Q: The target is a WYL domain-containing protein from Bacillaceae: MNDLLRSMREQIPIDIIYVSNKNIFTKRRILVKSMGEQLIRAYCFNRKLYRTFKKEQILSTQLVYQSQRSS

The starting binder is a nanobody, numbered sequentially like the target: QVQLVESGGGLVQAGGSLTLSCVASGRTFFIDIEGWFRQAPGKEREFVAAIDIFYGTTNYADSVKGRFTISRDDAKNTVYLQMNSLKPEETAVYYCAAGHDDDGDYSASDFEYWGQGTQVTVSS

Folding the sequences together gives this model.
Amino acid sequence: MNDLLRSMREQIPIDIIYVSNKNIFTKRRILVKSMGEQLIRAYCFNRKLYRTFKKEQILSTQLVYQSQRSS
Amino acid sequence: QVQLVESGGGLVQAGGSLTLSCVASGRTFFIDIEGWFRQAPGKEREFVAAIDIFYGTTNYADSVKGRFTISRDDAKNTVYLQMNSLKPEETAVYYCAAGHDDDGDYSASDFEYWGQGTQVTVSS
Repeated sequence: MNDLLRSMREQIPIDIIYVSNKNIFTKRRILVKSMGEQLIRAYCFNRKLYRTFKKEQILSTQLVYQSQRSS
Repeated sequence: QVQLVESGGGLVQAGGSLTLSCVASGRTFFIDIEGWFRQAPGKEREFVAAIDIFYGTTNYADSVKGRFTISRDDAKNTVYLQMNSLKPEETAVYYCAAGHDDDGDYSASDFEYWGQGTQVTVSS
């Protein structure tokens, strides 16, 4: 999950598809704060609080860019 | 890698009060939530109360609201359950639990680590 590391290092929000312990799939917008071997701690914009996510339960990642194409 | 040790259980009269304690040790950095469950003989383990480790937000089972209070002492890495106006039907083994809050409903599946349990007996 190179996107998770980039989210942490560059402080870029990232959208994830996360499967809960009850097999419920949700889209979460998070900002990765720290990473362990199997776990991450991130701010979850949906819940407006920091949470621990299991890397194995993250099914997809998409960095959230606020870019303008103007020059 | 997280160990939980409960204490404070015992025998108390109906209408009485008791304070349970749960000391956490080990690699607690990633724990989001800590709480209490209880299990009477022949019954399923049921949720009692939980607290968010960072924000202090609390949640209680409807059956204990207004009588039980969960709190945390961060310096001691300890969570307390103050139980007031105890009823005989609250006789059970009380378990401390810690884990990750997946969906905010505080189900047992959100708690990865469990203590050994402490007996609370409420005499009529």

A: All structures and outcomes here are computed predictions, unconfirmed by experiment.

Q: Would you keep the D103P design or drop it?

A: Drop it; predicted binding suffers. The binder's Asp103, in CDR3, forms a salt bridge with target Lys22. Proline removes the charge and restricts the backbone, and either could explain why this design has no reliable placement.

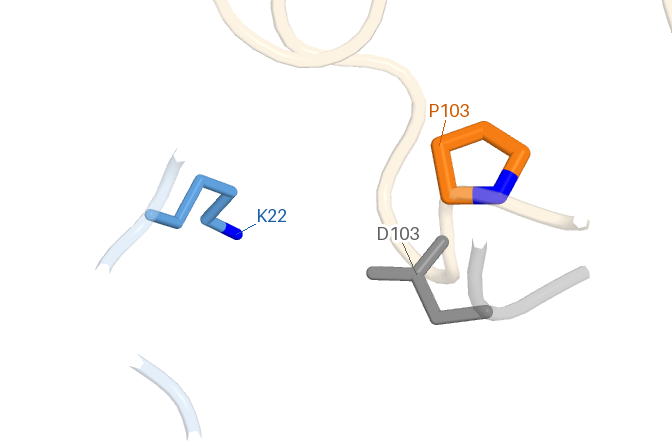
D103P beside target Lys22, with the old side chain gray, the new one orange and target residues blue. Throughout, dashed lines are the polar contacts of just the one model drawn; the text follows the consensus of the predictions, so the two can differ.

Q: Can F30W/S107D be regarded as beneficial?

A: Yes, it is predicted to be, and it becomes the current lead. In CDR1, Phe30 rests against target Gly36, Leu39, Arg41 and Thr52. The larger tryptophan also reaches Ser34, Met35 and Ile40, though a backbone hydrogen bond to Arg41 goes. In CDR3, Asp107 turns serine's hydrogen bond with target Lys22 into a salt bridge. Either mutation could supply the gain.

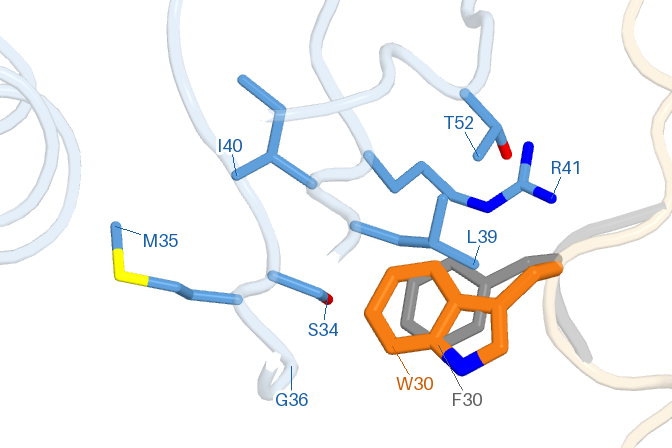
F30W with target Ser34, Met35, Gly36, Leu39, Ile40, Arg41 and Thr52.

Q: Is W30L a help, a hindrance or neither?

A: A major hindrance in the model, which finds no convincing complex. Leucine is hydrophobic too, but probably too small to cover the target patch from Ser34 to Thr52 that tryptophan occupies.

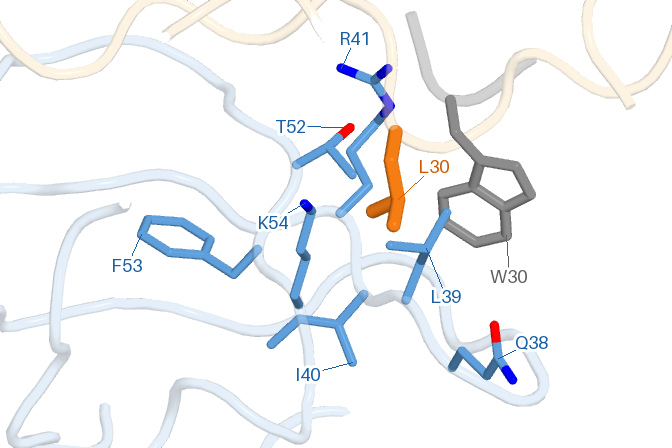
W30L laid onto the earlier pose, near target Leu39, Ile40, Arg41 and Thr52.

Q: Does W30H/F54L make this a better binder?

A: No, a far worse one by prediction, with an uncertain placement. Histidine offers a smaller, more polar ring than Trp30, while leucine replaces the CDR2 ring lying against target Arg41 and Tyr50. Given W30L, losing tryptophan may be enough to explain it.

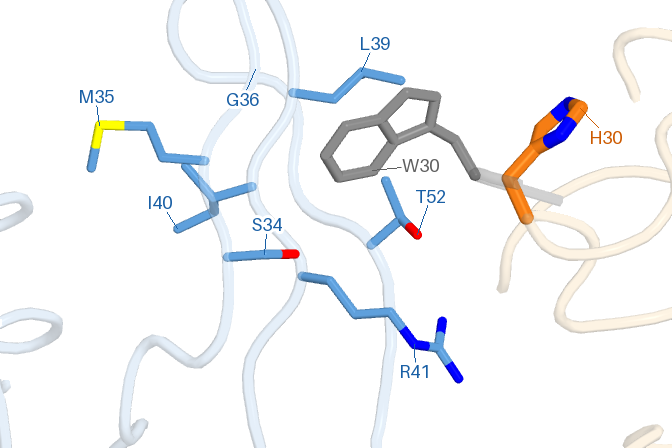
W30H with target Ser34, Met35, Gly36, Leu39, Ile40, Arg41 and Thr52.

Q: Explain what D52E does to binding.

A: It greatly impairs predicted binding. Asp52 in CDR2 pairs with target Arg51, and the glutamate version cannot be docked with confidence. The charge is unchanged, so the extra methylene probably fits poorly.

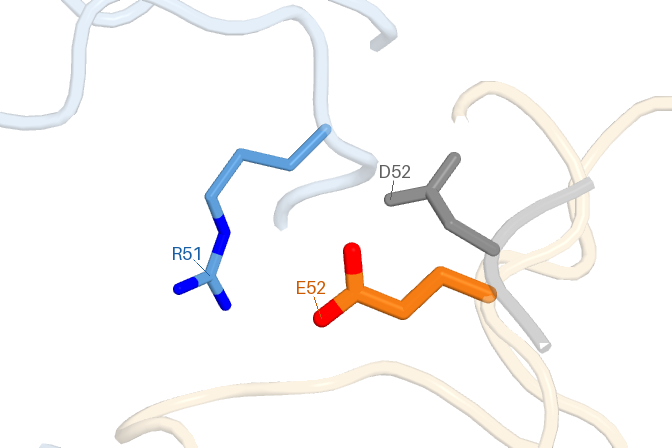
D52E beside target Arg51.

Q: Would you keep H100Y or drop it?

A: Keep it; predicted binding improves greatly, making this the current lead. His100 in CDR3 touches only target Thr52, whereas tyrosine spans Leu39, Thr52 and Lys54. Its longer ring plausibly suits the nonpolar parts of those side chains. Binder Asp32 and Asp102 also gain salt bridges to target Arg51 and Arg28 respectively, while CDR3 gives up backbone hydrogen bonds to those arginines.

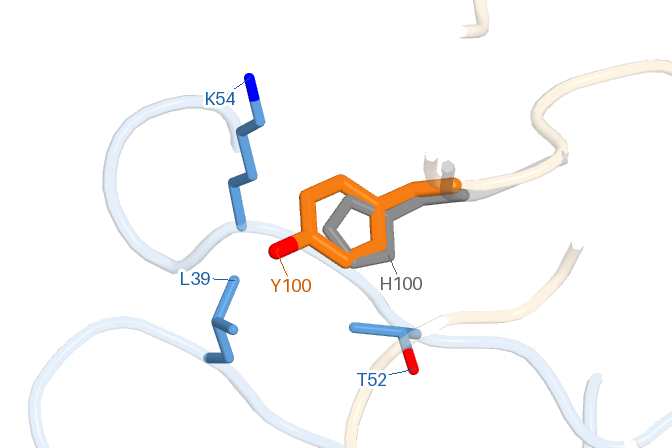
H100Y with target Leu39, Thr52 and Lys54.

Q: Is Y55D/D101N beneficial for engaging the target?

A: No, it is modelled as detrimental. Tyr55 in CDR2 leans on target Leu49 and hydrogen-bonds to the Tyr50 backbone; aspartate here only grazes Leu49. In CDR3, neutral Asn101 makes backbone hydrogen bonds to target Arg47 and Arg51 but loses aspartate's salt bridges with both. Either loss could matter.

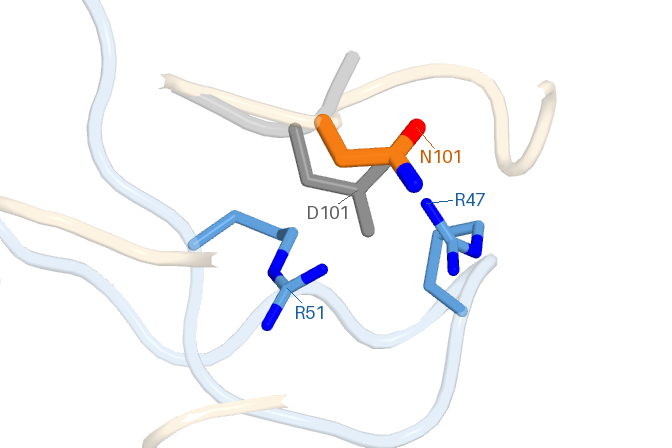
D101N with target Arg47 and Arg51.

Q: What is your verdict on D52E/D105E?

A: A large predicted hindrance. Binder Glu52 loses the salt bridge to target Arg51, and Glu105 in CDR3 loses the one to Lys22. Other CDR3 acids find new partners, apparently without compensating. D52E was already damaging alone, so it is the likelier cause.

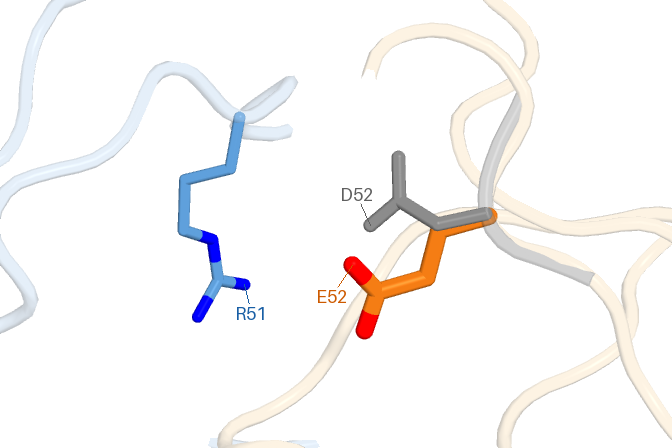
D52E with target Arg51.

Q: Does Y55F/G104E make a better binder?

A: No, it is expected to be much worse, and no dependable pose emerges. Phenylalanine lacks the hydroxyl that binder Tyr55 can offer the target's Tyr50 backbone. Glutamate replaces a CDR3 glycine near target Arg47, where the loop may need flexibility. The two effects cannot be separated.

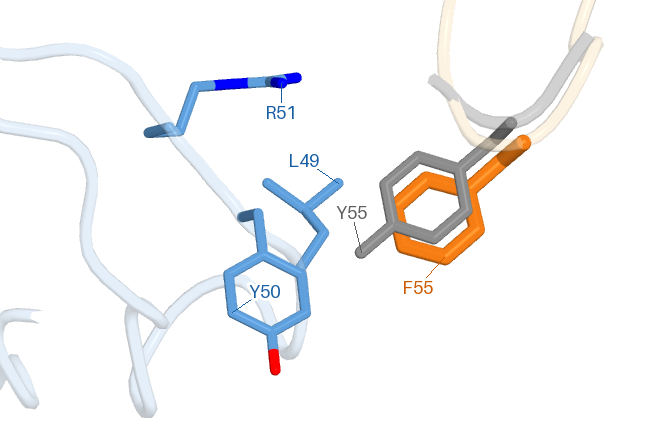
Y55F with target Leu49, Tyr50 and Arg51.

Q: What does F29E/F54G/Y55D do to binding?

A: It enhances predicted binding and becomes the current lead. Binder Asp55 now forms a salt bridge with target Arg47 while touching Leu49. Binder Asp52 also reaches Arg47, and Asp101 gains a salt bridge to target Arg28 and a backbone hydrogen bond with Thr52. Among the costs, Glu29 in CDR1 loses a backbone bond to target Arg41, and Gly54 gives up packing against Tyr50.

Y55D fared differently alongside D101N, so context seems to matter. Removing the Phe54 ring may let CDR2 settle nearer the target's arginines, but no single mutation can take the credit.

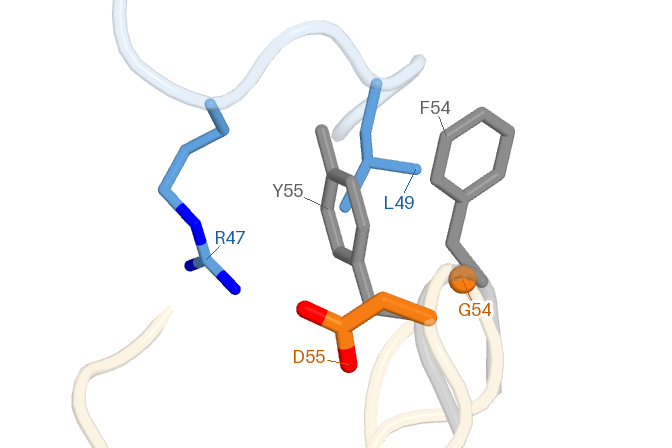
Y55D and F54G near target Arg47 and Leu49, with the old binder laid onto the new pose.

Q: Would you keep or drop D55E/Y100L/D105E?

A: Drop it; modelled binding suffers. Both glutamates preserve their predecessors' contacts, Glu55 with target Arg47 and Leu49, and Glu105 with Lys22. Binder Leu100 still meets target Thr52 and Lys54 but misses Leu39, and Trp30 slips off target Ser34. Reduced packing is a plausible cause.

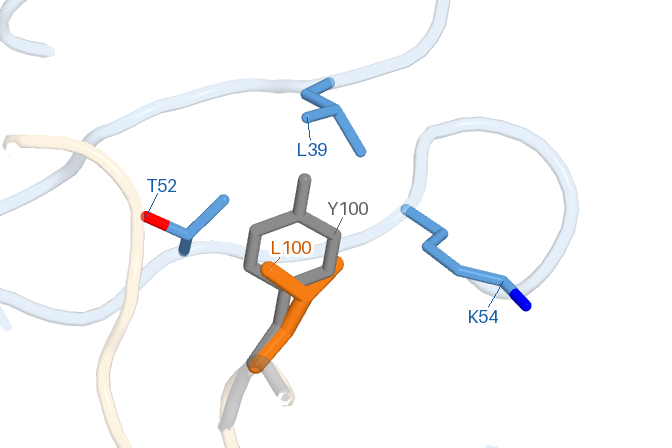
Y100L with target Leu39, Thr52 and Lys54.

Q: Can D52N/Y100V/D103A be considered beneficial?

A: No, it is predicted to be highly detrimental, leaving the binder's position unresolved. Asn52 lacks the charge that pairs with target Arg47 and Arg51, and Val100 is much shorter than the ring spanning target Leu39 and Lys54. Binder Asp103 has no stable contact in the current lead, so its replacement probably matters least.

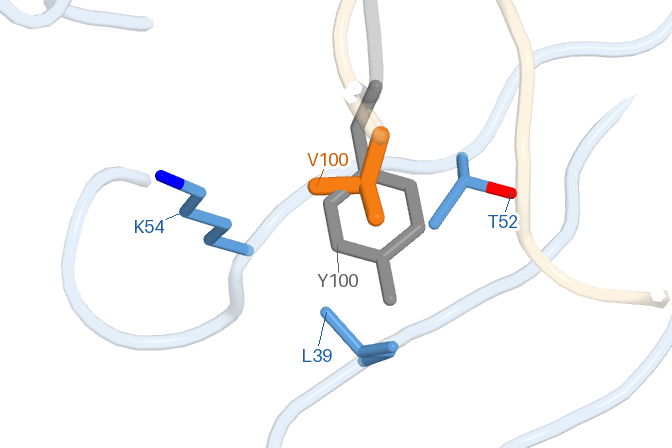
Y100V with target Leu39, Thr52 and Lys54.

Q: Is W30F/G54W a help, a hindrance or neither?

A: A severe hindrance, by prediction. Binder Phe30 retains target Leu39, Arg41 and Thr52 but loses Ser34, Met35 and Ile40. Trp54 adds contact with target Arg41 and Leu49, without rescuing the design. The smaller ring in CDR1, the added bulk in CDR2, or both may be responsible.

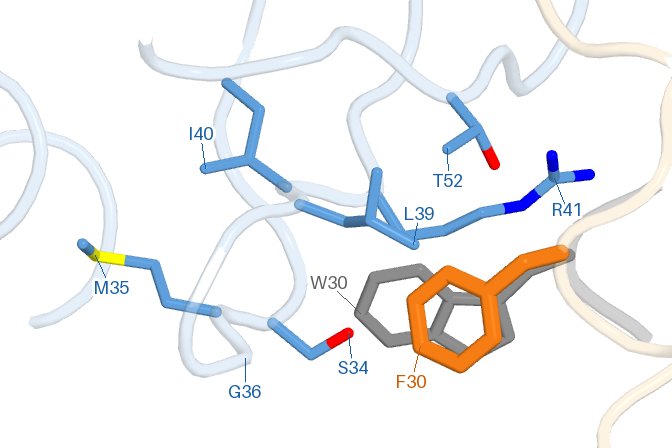
W30F with target Ser34, Met35, Gly36, Leu39, Ile40, Arg41 and Thr52.

Q: Does G54F/D107S/F111Y improve the binder?

A: No, computed binding is far worse. The restored Phe54 lies against target Arg41 and Tyr50, while binder Asp32 and Asp52 lose their salt bridges to Arg41 and Arg47 respectively. In CDR3, Ser107 still touches target Lys22, and position 111 has no lasting contact either way. Bulk at 54 may disturb the charge pairing, though it is not tested alone.

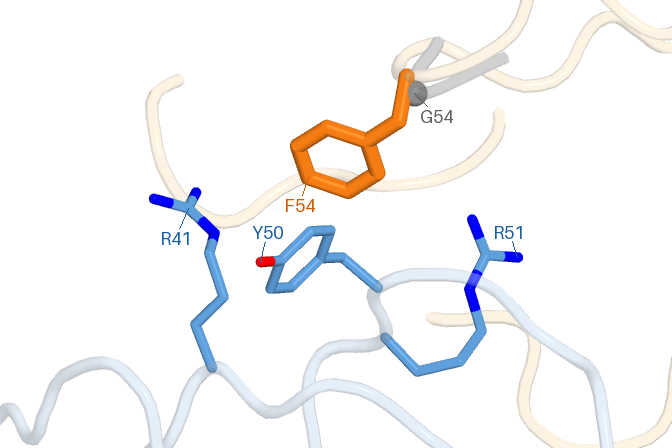
G54F near target Arg41, Tyr50 and Arg51, with the old binder laid onto the new pose.

Q: Explain the effect of D32I/Y100H/D110W.

A: It sharply impairs predicted binding, and no trustworthy complex results. Asp32 in CDR1 pairs with target Arg41 and hydrogen-bonds to the Thr52 backbone, neither of which an isoleucine side chain can do. His100 reverses a favorable mutation, and Trp110 removes a CDR3 charge facing target Lys22. All three could contribute.

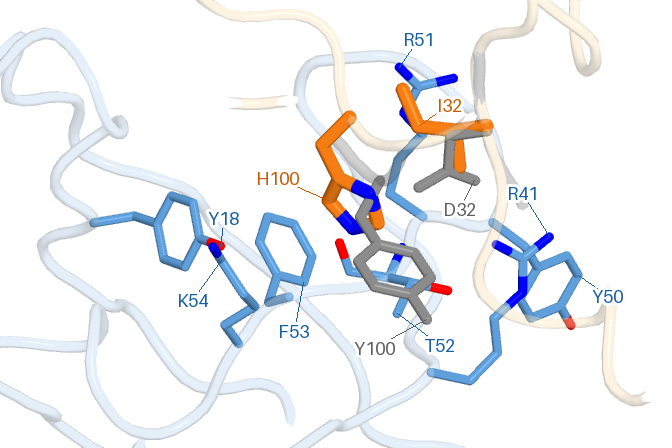
D32I and Y100H laid onto the earlier pose, near target Arg41, Arg51, Thr52 and Lys54.

Q: Would you keep D110A or drop it?

A: Either way; predicted binding hardly shifts, and the current lead retains Asp110. Alanine loses the salt bridge to target Lys22, but binder Asp105 and Asp107 form their own. These neighboring acids appear to cover for one another.

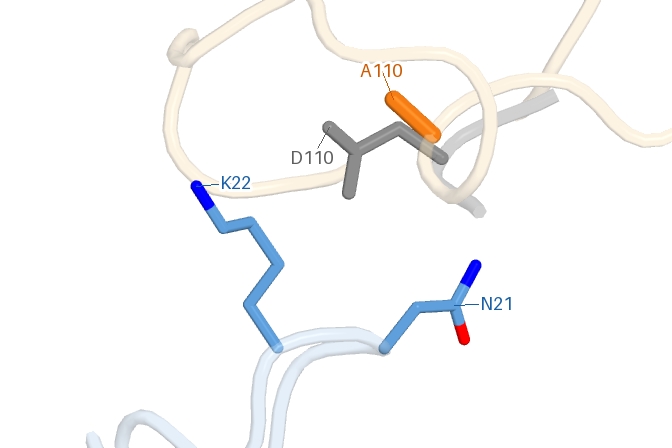
D110A with target Asn21 and Lys22.

Q: Is D103L/D105N/S109F beneficial?

A: No, it is detrimental in the model. Binder Leu103 gains packing against target Ser20 and Ile24, and Phe109 keeps serine's backbone bond to Asn21. Target Lys22 loses its bonds to binder positions 105 and 110 but gains Asp107. Removing two acids near a basic surface may hurt, though the contacts give no clear explanation.

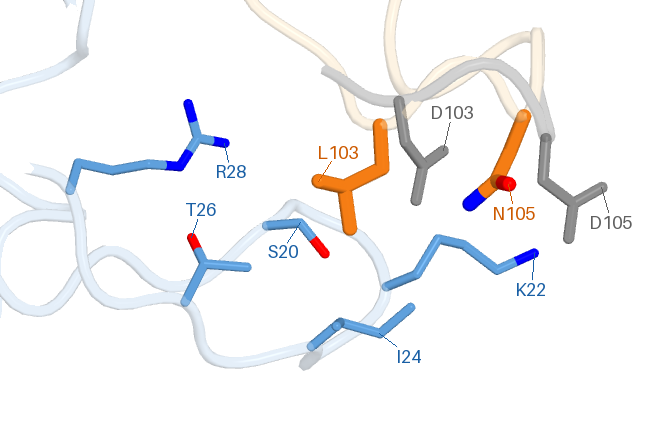
D103L and D105N with target Ser20, Lys22, Ile24, Thr26 and Arg28.

Q: What is your verdict on D32Q/D101H?

A: A major predicted hindrance, with no clear binding arrangement. Binder Asp32 pairs with target Arg41, and Asp101 with Arg28, Arg47 and Arg51. Glutamine and histidine can hydrogen-bond but lack the negative charge these arginines seem to favor. Each mutation's share is unknown.

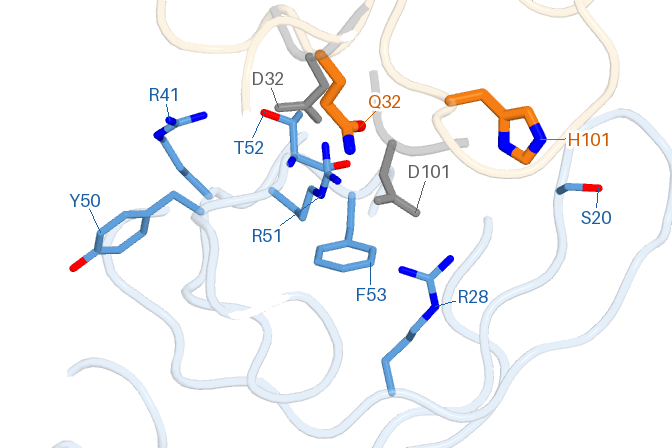
D101H and D32Q with target Arg28, Arg41, Arg51, Thr52 and Phe53.

Q: Does D52S/Y106R make this a better binder?

A: No, a worse one by prediction. Ser52 gives up the salt bridges to target Arg47 and Arg51, and binder Asp55 loses its bridge to Arg47 too. In CDR3, Tyr106 only brushes target Lys22, and arginine finds no regular partner. Weaker CDR2 pairing is a likely cause, perhaps compounded by added positive charge.

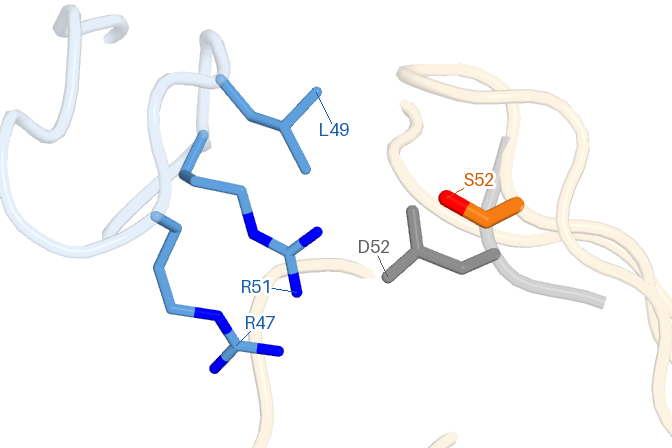
D52S with target Arg47, Leu49 and Arg51.

Q: Which design is best overall?

A: The one carrying F29E/F30W/F54G/Y55D/H100Y/S107D, which has a confidently modelled interface and far better predicted binding than the start.

Its sequence is: QVQLVESGGGLVQAGGSLTLSCVASGRTEWIDIEGWFRQAPGKEREFVAAIDIGDGTTNYADSVKGRFTISRDDAKNTVYLQMNSLKPEETAVYYCAAGYDDDGDYDASDFEYWGQGTQVTVSS

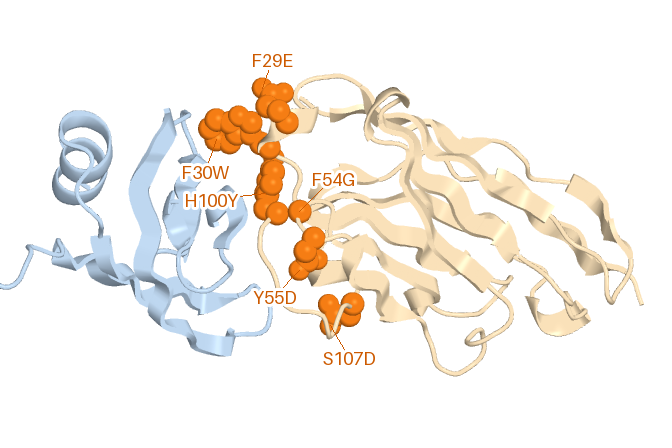
The final complex, with the target pale blue, the binder pale orange and side chains that differ from the start as orange spheres.

Q: What does this target want from a binder?

A: The predictions favor large aromatic rings beside a cluster of acids. Binder Trp30 covers the target patch around Met35, Leu39 and Ile40, while Tyr100 spans target Leu39, Thr52 and Lys54. Aspartates at binder positions 32, 52, 55 and 101 engage target Arg28, Arg41, Arg47 and Arg51, with glycine at binder position 54 apparently leaving them room. CDR3 acids also meet target Lys22, where Asp110 is dispensable, and binder Glu112 pairs with target Lys54.

The predictions argue against smaller side chains at binder positions 30 and 100, glutamate at 52 and proline at 103. On the less direct evidence of combined mutations, they also discourage restoring bulk at 54 or removing the charge at 32, 52 or 101.